Researcher: How does a nanobody grip a patch where nonpolar side chains mingle with charges and exposed backbone, which needs new hydrogen-bond partners once water is displaced? The target is a GmrSD restriction endonucleases N-terminal domain-containing protein from Gammaproteobacteria.

Target sequence: MSGEYEKAISIGKAIQNIVSRRYLLPSIQRKFTWSTSQIEVLFDSIMRGYPINTFMFWEVTDAEVKSNFRFYQFLEKYCERFGENNPDFDTKGHGNFQAVIDGQQRLTSLYIGLKGTYAYRLPRKWWPKTQDDSILPPRRLYLNIAAPLDEEHNEEMMSYEFGGFNFEAQHCGLTR

Starting nanobody: EVQLVESGGGLVQAGGSLRLSCVASGIGVERLVLAWYRQPPGNERDWVATILRDRIKYADSVKGRFTVSRDNAKNTLYLQMNSLEPEDTATYYCWDLLDGIWGQGTLVTVSS

Structure prediction before any mutation:
Amino acid sequence: MSGEYEKAISIGKAIQNIVSRRYLLPSIQRKFTWSTSQIEVLFDSIMRGYPINTFMFWEVTDAEVKSNFRFYQFLEKYCERFGENNPDFDTKGHGNFQAVIDGQQRLTSLYIGLKGTYAYRLPRKWWPKTQDDSILPPRRLYLNIAAPLDEEHNEEMMSYEFGGFNFEAQHCGLTR
Amino acid sequence: EVQLVESGGGLVQAGGSLRLSCVASGIGVERLVLAWYRQPPGNERDWVATILRDRIKYADSVKGRFTVSRDNAKNTLYLQMNSLEPEDTATYYCWDLLDGIWGQGTLVTVSS
């Protein structure tokens, strides 16, 4: 069985494996449940040098397993209520891959923070019937740079060590 | 394999300037998060600045004096240090979040 601990892998290689479908999720996995605050804290912890803990993978090589079981792609664009389900992945003709058995929340959080988006309902807005970007604007992870204030009251930016990362709406990210 | 090599350190008088370079090899420099850290003699490493996408965040102690820039064509991250103070004396390290890799460091000594 190939679900045992493997050698350390960089975040960059893990993201590459997600993008190339070398990493997939078994269909019995739980939905992604982390908040933006939890993702932001994860990135702050990485920058402080704290360990991310281990992941567990199942090496899937058997053609019968590939054809008889359902596997999902990682969630890239999370949207509260409307985009919480992982996309199906058709393994027909796909090479061997690793299914994530443990650590999918952290790995999805890294993927969303580095490559994806996170959307949640704005405060004091009613739920729409269907996904509505004016109510659930997609956000990307940015460095938390203090918003411009008037010149007399400009506050110093928060220290990197806490609140160093923040999910910000893309349409608020200006024209460039 | 990603490798980071810092250079540009040296001895400088208080009020002076230095520009540090961090050359990355092994993969393109469109990294999502690159950072500068420094370790003063006898102390722990302190965060200096981080670049993610099109934004740069600085530690309060260096804001307004230090500037980070990136040259993607040369796979290089820069730290321009102005108005140096003796408290800026440290070994400066480049760090890459994606690969968890530190450079070897470059020593900056600011004399009073």

Modeller: All structures and binding effects here are computed, not measured. Numbering is sequential along each chain, with no antibody scheme. The binder's CDR2 lies against a target strand, R140 to N144, while CDR3 meets helical residues including I11, I46 and M47.

Researcher: Is the binder's L52->Y/R53->K version predicted to be better than the start?

Modeller: No, it is predicted to be far poorer. In CDR2, L52 rests on target Y142, L143 and F165, while R53 hydrogen-bonds to the backbone of G113 and L141. The variant has no reliable pose, and this pair alone cannot show which substitution matters.

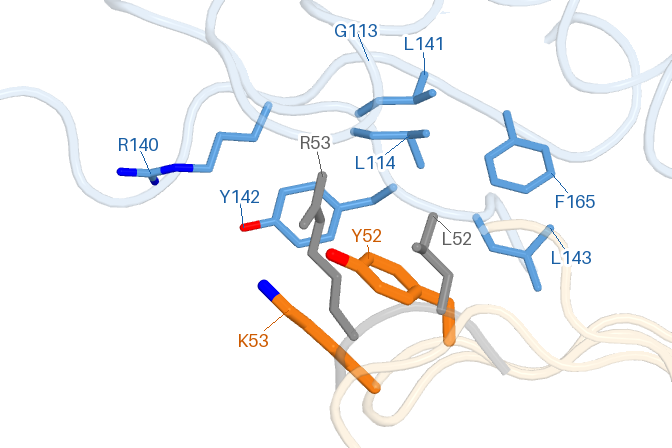
L52->Y/R53->K near target G113, L141, Y142 and F165, with old side chains gray, new ones orange and target residues blue. Each close-up shows one of several predicted models, with close polar atoms joined by dashes; only those that persist from model to model count as bonds in the text.

Researcher: Would R53->K alone be preferred over the start?

Modeller: No, the start is predicted to bind far better, and the variant finds no convincing placement. Lysine keeps the charge, so shape and hydrogen bonding probably matter. Arginine's flat guanidinium can bridge separate backbone carbonyls and lie against target Y142, apparently outweighing the like charge of nearby R140.

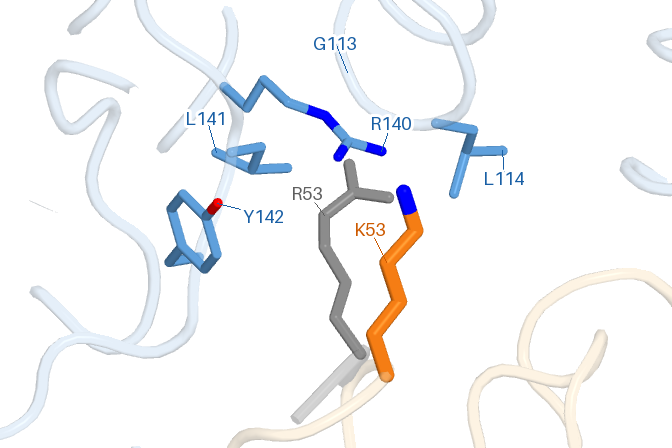
R53->K, overlaid on the earlier pose, near target G113, R140, L141 and Y142.

Researcher: Would you expect T50->V/L52->V to help engage the target?

Modeller: No, it should greatly hinder engagement. Binder T50 sits against target M47 and L143. Valine removes its hydroxyl and, at 52, shortens the reach toward F165. Either could matter, but no dependable pose emerges to tell us.

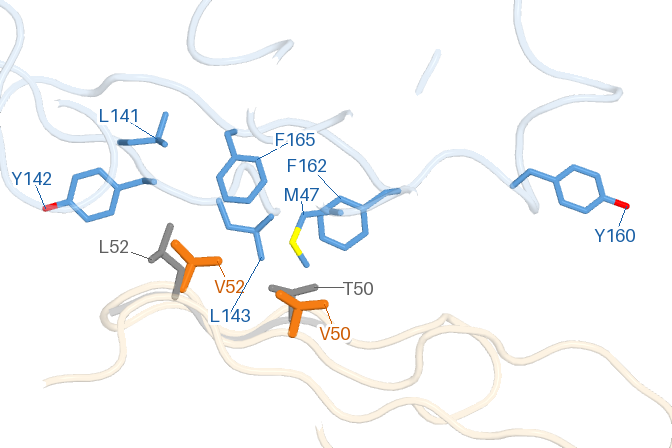
T50->V/L52->V near target M47, L143 and F165.

Researcher: Is predicted binding impaired by L98->Y?

Modeller: Not at all; it is enhanced in the model, and this variant becomes the current lead. This CDR3 residue keeps its backbone hydrogen bonds to target I11 and G12 and still lies on G12 and L114, while binder R53 stops pressing against R140. With the partners at 98 unchanged, I can only infer that a flat ring better covers the surface that glycine leaves open.

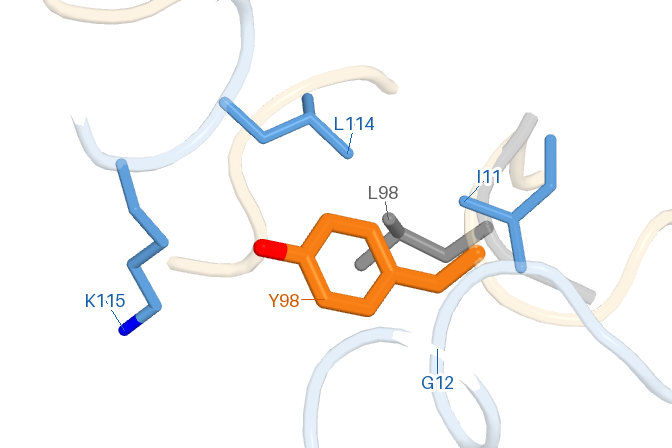
L98->Y near target I11, G12, L114 and K115.

Researcher: With Y98 in place, does K57->L make a better binder?

Modeller: No, the prediction is a far poorer one, with no settled pose. In the lead, CDR2's K57 lies along target L143, N144, Y160 and G164 and hydrogen-bonds to the N144 backbone. Leucine's side chain cannot make that bond, a loss that may go uncompensated in this version of the loop.

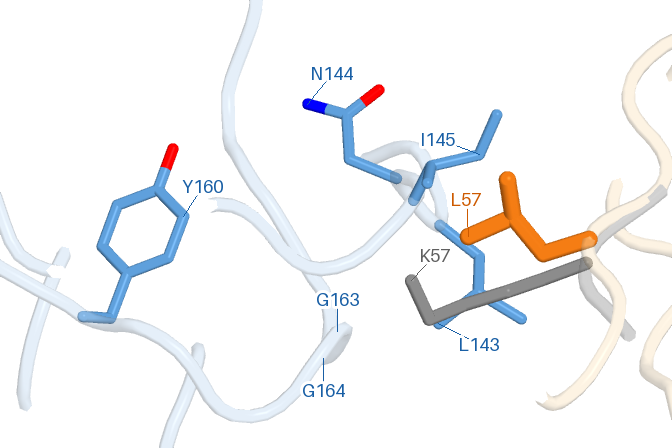
K57->L near target L143, N144, Y160 and G164.

Researcher: Would T50->S/D99->N be preferred over the current lead?

Modeller: No, the lead is predicted to bind far better. Without threonine's methyl, S50 keeps target L143 but loses M47. In CDR3, N99 merely grazes S10 and G12, where D99 hydrogen-bonded to S10. Binder L97 picks up M47, but framework W47 leaves target Y160. Either substitution could be responsible.

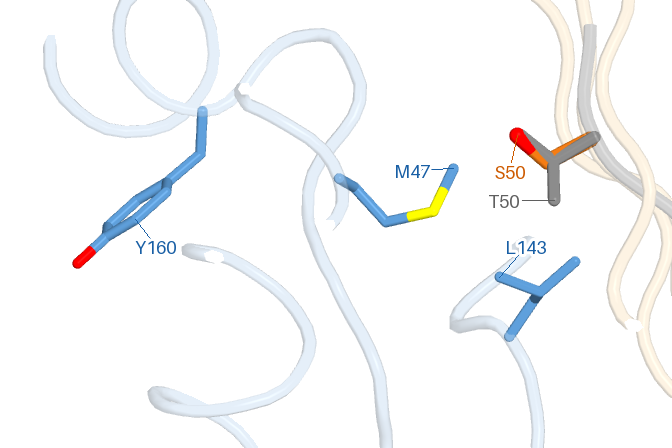
T50->S near target M47, L143 and Y160.

Researcher: Should I56->L help the binder engage?

Modeller: No, it should be a major hindrance. Both residues only brush target L143 and I145. Elsewhere, binder R53 returns against R140 and W47 loses Y160, but the contacts hardly explain so large a drop. Isoleucine's branching near the backbone may help hold CDR2 in shape.

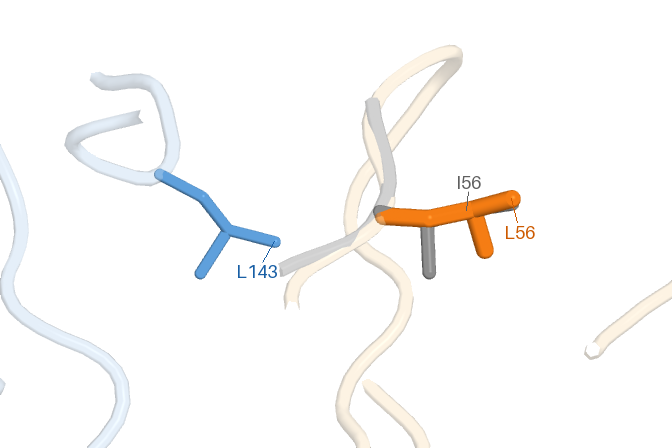
I56->L beside target L143.

Researcher: Does R53->Y/R55->G impair binding?

Modeller: Yes, severely in the prediction, leaving no trustworthy pose. Besides R53's hydrogen-bonding group, this removes the R55 side chain, which lies across target Y142, L143 and I145 and forms a salt bridge with E168. R55 also hydrogen-bonds to the L143 backbone. Since even lysine is disfavored at 53, the cost of R55->G itself is unknown.

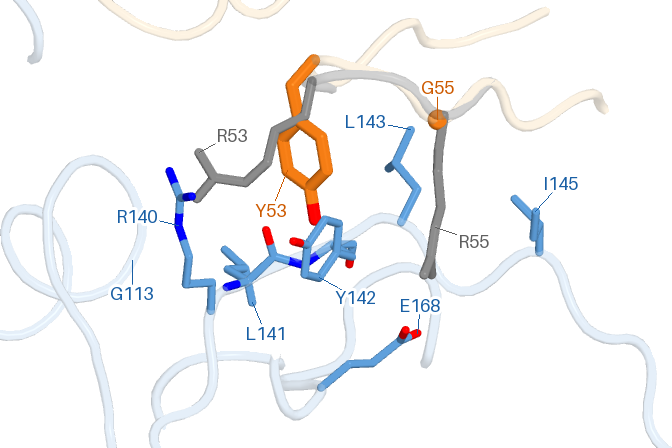
R53->Y/R55->G, overlaid on the earlier pose, near target L141, Y142, L143 and E168.

Researcher: Is the L97->V version a better binder than the lead?

Modeller: No, it is modelled as much poorer. CDR3's L97 nestles among target I11, F43, I46 and L114, whereas valine only skims I11 and I46. The pose shifts, parting binder D99 from S10 and W47 from Y160. This nonpolar hollow seems to need leucine's extra length.

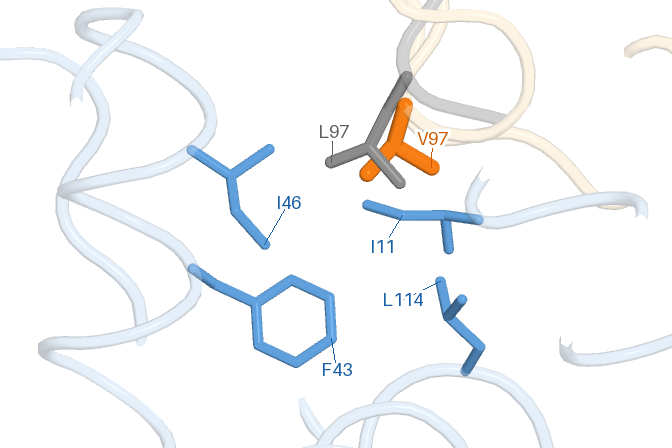
L97->V among target I11, F43, I46 and L114.

Researcher: Would R55->N/Y98->T be preferred for engaging the target?

Modeller: No, the predictions strongly favor the lead and cannot place the variant with confidence. Asparagine cannot form R55's salt bridge to target E168, and threonine offers much less surface to G12 and L114. Both loops change together, so neither loss is isolated.

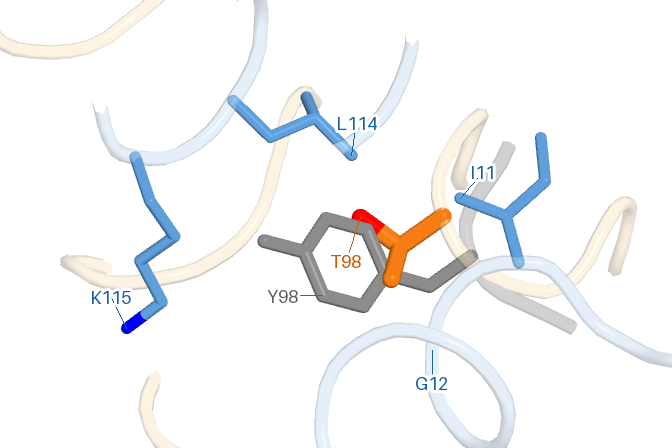
Y98->T near target I11, G12 and L114.

Researcher: Would you expect K57->Y to help?

Modeller: No, it should hinder engagement badly, and no clear pose results. Tyrosine can donate a hydrogen bond, but its rigid ring may be unable to follow lysine's path past target L143 to the N144 backbone.

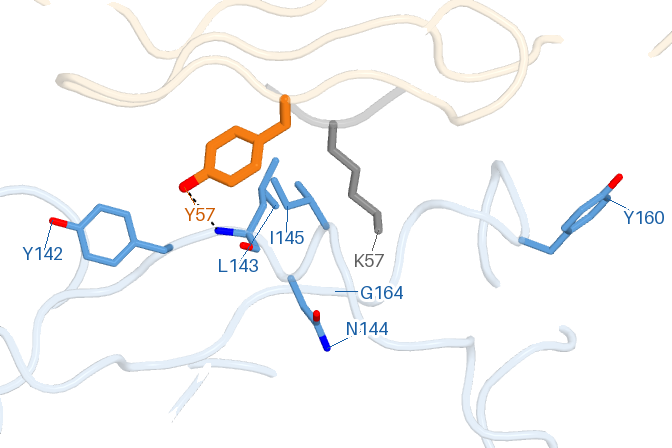
K57->Y near target L143, N144, I145 and Y160.

Researcher: Is binding impaired by V33->L/A35->V in CDR1?

Modeller: Yes, heavily, according to the prediction. V33 lightly touches target M47 and L114, while L33 sits firmly on M47 and F165. Position 35 only grazes M47 either way. However, the pose moves and binder D99 loses S10. The added bulk may gain local contact at the expense of the overall fit.

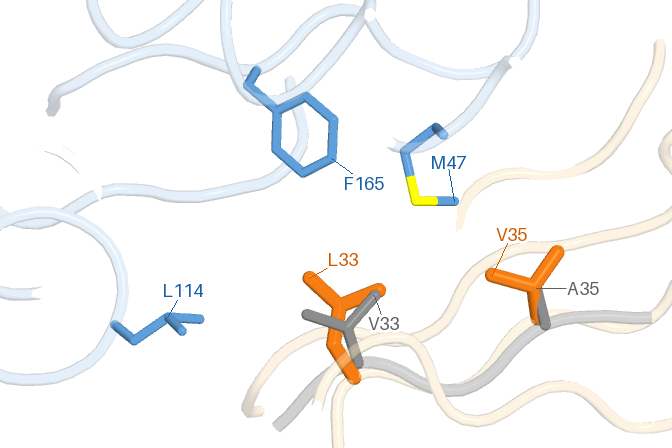
V33->L/A35->V near target M47, L114 and F165.

Researcher: Does K57->D give a better binder than the lead?

Modeller: No, a far poorer one is predicted, without a credible pose. Aspartate is short and cannot donate lysine's hydrogen bond to the target N144 backbone. It would also put a charge close to nonpolar L143, where shedding water is probably costly.

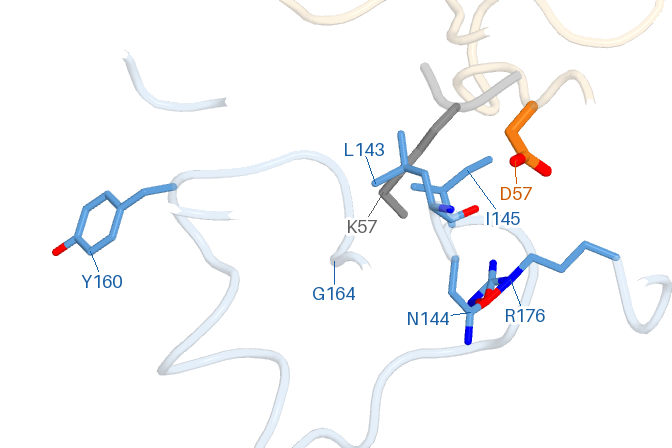
K57->D near target L143, N144 and I145.

Researcher: Would L52->F/K57->L be preferred over the current lead?

Modeller: Yes, it is predicted to bind better and becomes the current lead, keeping Y98. F52 retains target L143 and F165, gives up Y142 and gains L114 and L141. L57 loses the N144 hydrogen bond and lies on L143 and I145. Binder R53 adds a hydrogen bond to the L114 backbone, W47 moves from Y160 to E161, and D99 sits less snugly on S10.

Researcher: How does that square with K57->L alone?

Modeller: Adding F52 turns a large predicted loss into a gain, so the effect of L57 depends on its surroundings. The ring may seat CDR2 so that nonpolar contact can replace lysine's hydrogen bond. Without a variant carrying only L52->F, we cannot say whether L57 helps or is merely tolerated.

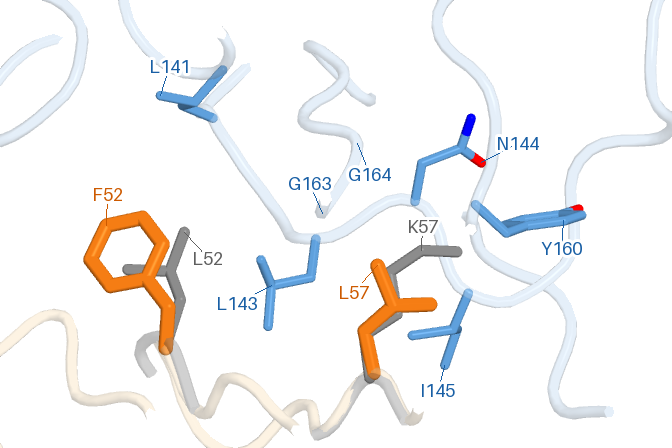
L52->F/K57->L near target L141, L143, N144 and I145.

Researcher: Would you expect F52->N/W95->M to help this new lead?

Modeller: No, it should set engagement far back, with no reliable pose remaining. Asparagine puts a small polar group where F52 meets target L114, L141, L143 and F165. In CDR3, methionine replaces the broad W95 ring resting on M47. Both plausibly cost nonpolar contact, in unknown shares.

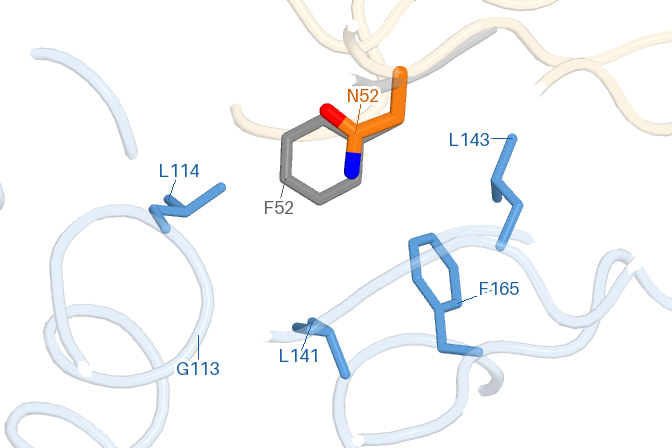
F52->N, overlaid on the earlier pose, near target L114, L141, L143 and F165.

Researcher: Is binding impaired by V33->A?

Modeller: Yes, it is predicted to be impaired, though less than in the other setbacks. V33 only brushes target M47, L114 and F165, and alanine makes no lasting contact. Binder F52 gains Y142, but L97 loses F43 and W47 loses E161. Valine may act as a spacer that positions its neighbors.

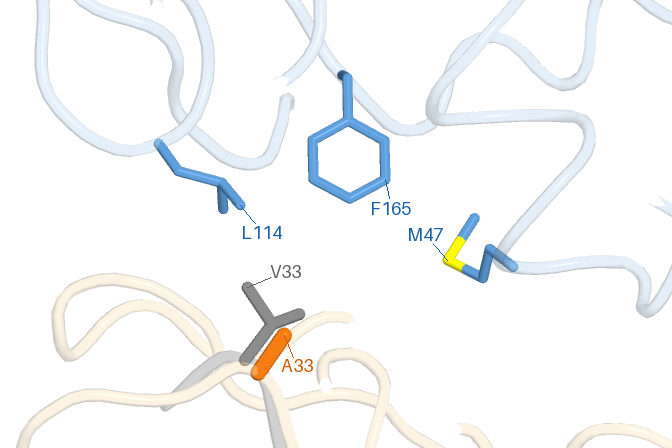
V33->A near target M47, L114 and F165.

Researcher: Which design comes out best overall?

Modeller: The one carrying L52->F/K57->L/L98->Y. It is predicted to bind far better than the start, although confidence in its interface is only moderate.

Final nanobody: EVQLVESGGGLVQAGGSLRLSCVASGIGVERLVLAWYRQPPGNERDWVATIFRDRILYADSVKGRFTVSRDNAKNTLYLQMNSLEPEDTATYYCWDLYDGIWGQGTLVTVSS

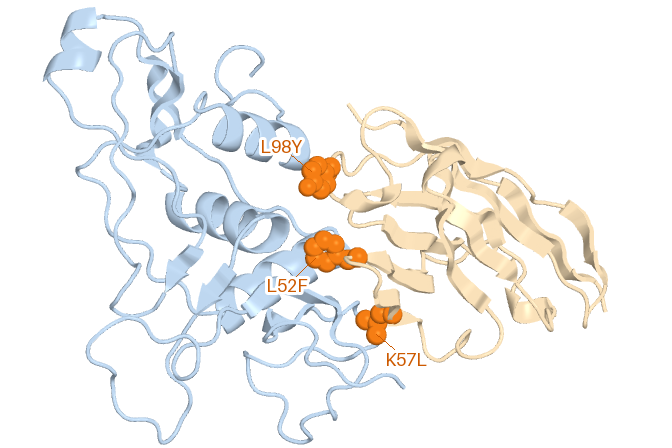
The whole final complex, with the target pale blue, the binder pale orange, and F52, L57 and Y98 as orange spheres.

Researcher: So what does this target want from a binder?

Modeller: The predictions favor well-fitted nonpolar side chains, anchored by hydrogen bonds to the target's backbone. In CDR2, that means phenylalanine at 52 against L114, L141, L143 and F165, and arginine at 53 reaching the backbone of G113, L114 and L141. Position 57 suits lysine alongside L52, or leucine alongside F52. In CDR3, they favor leucine at 97 against I11, F43 and I46, and tyrosine at 98 over G12 and L114.

The favored design also keeps binder T50, W95 and framework Y37 at target M47, R55 paired with E168, and D99 bonded to S10, though no step isolates these. The predictions argue against lysine at 53, shortening 97 or 33, enlarging 33 and 35 together, and tyrosine or aspartate at 57 alongside L52. They also disfavor leucine at 56, where even a conservative substitution at a barely contacting position carries a large computed cost.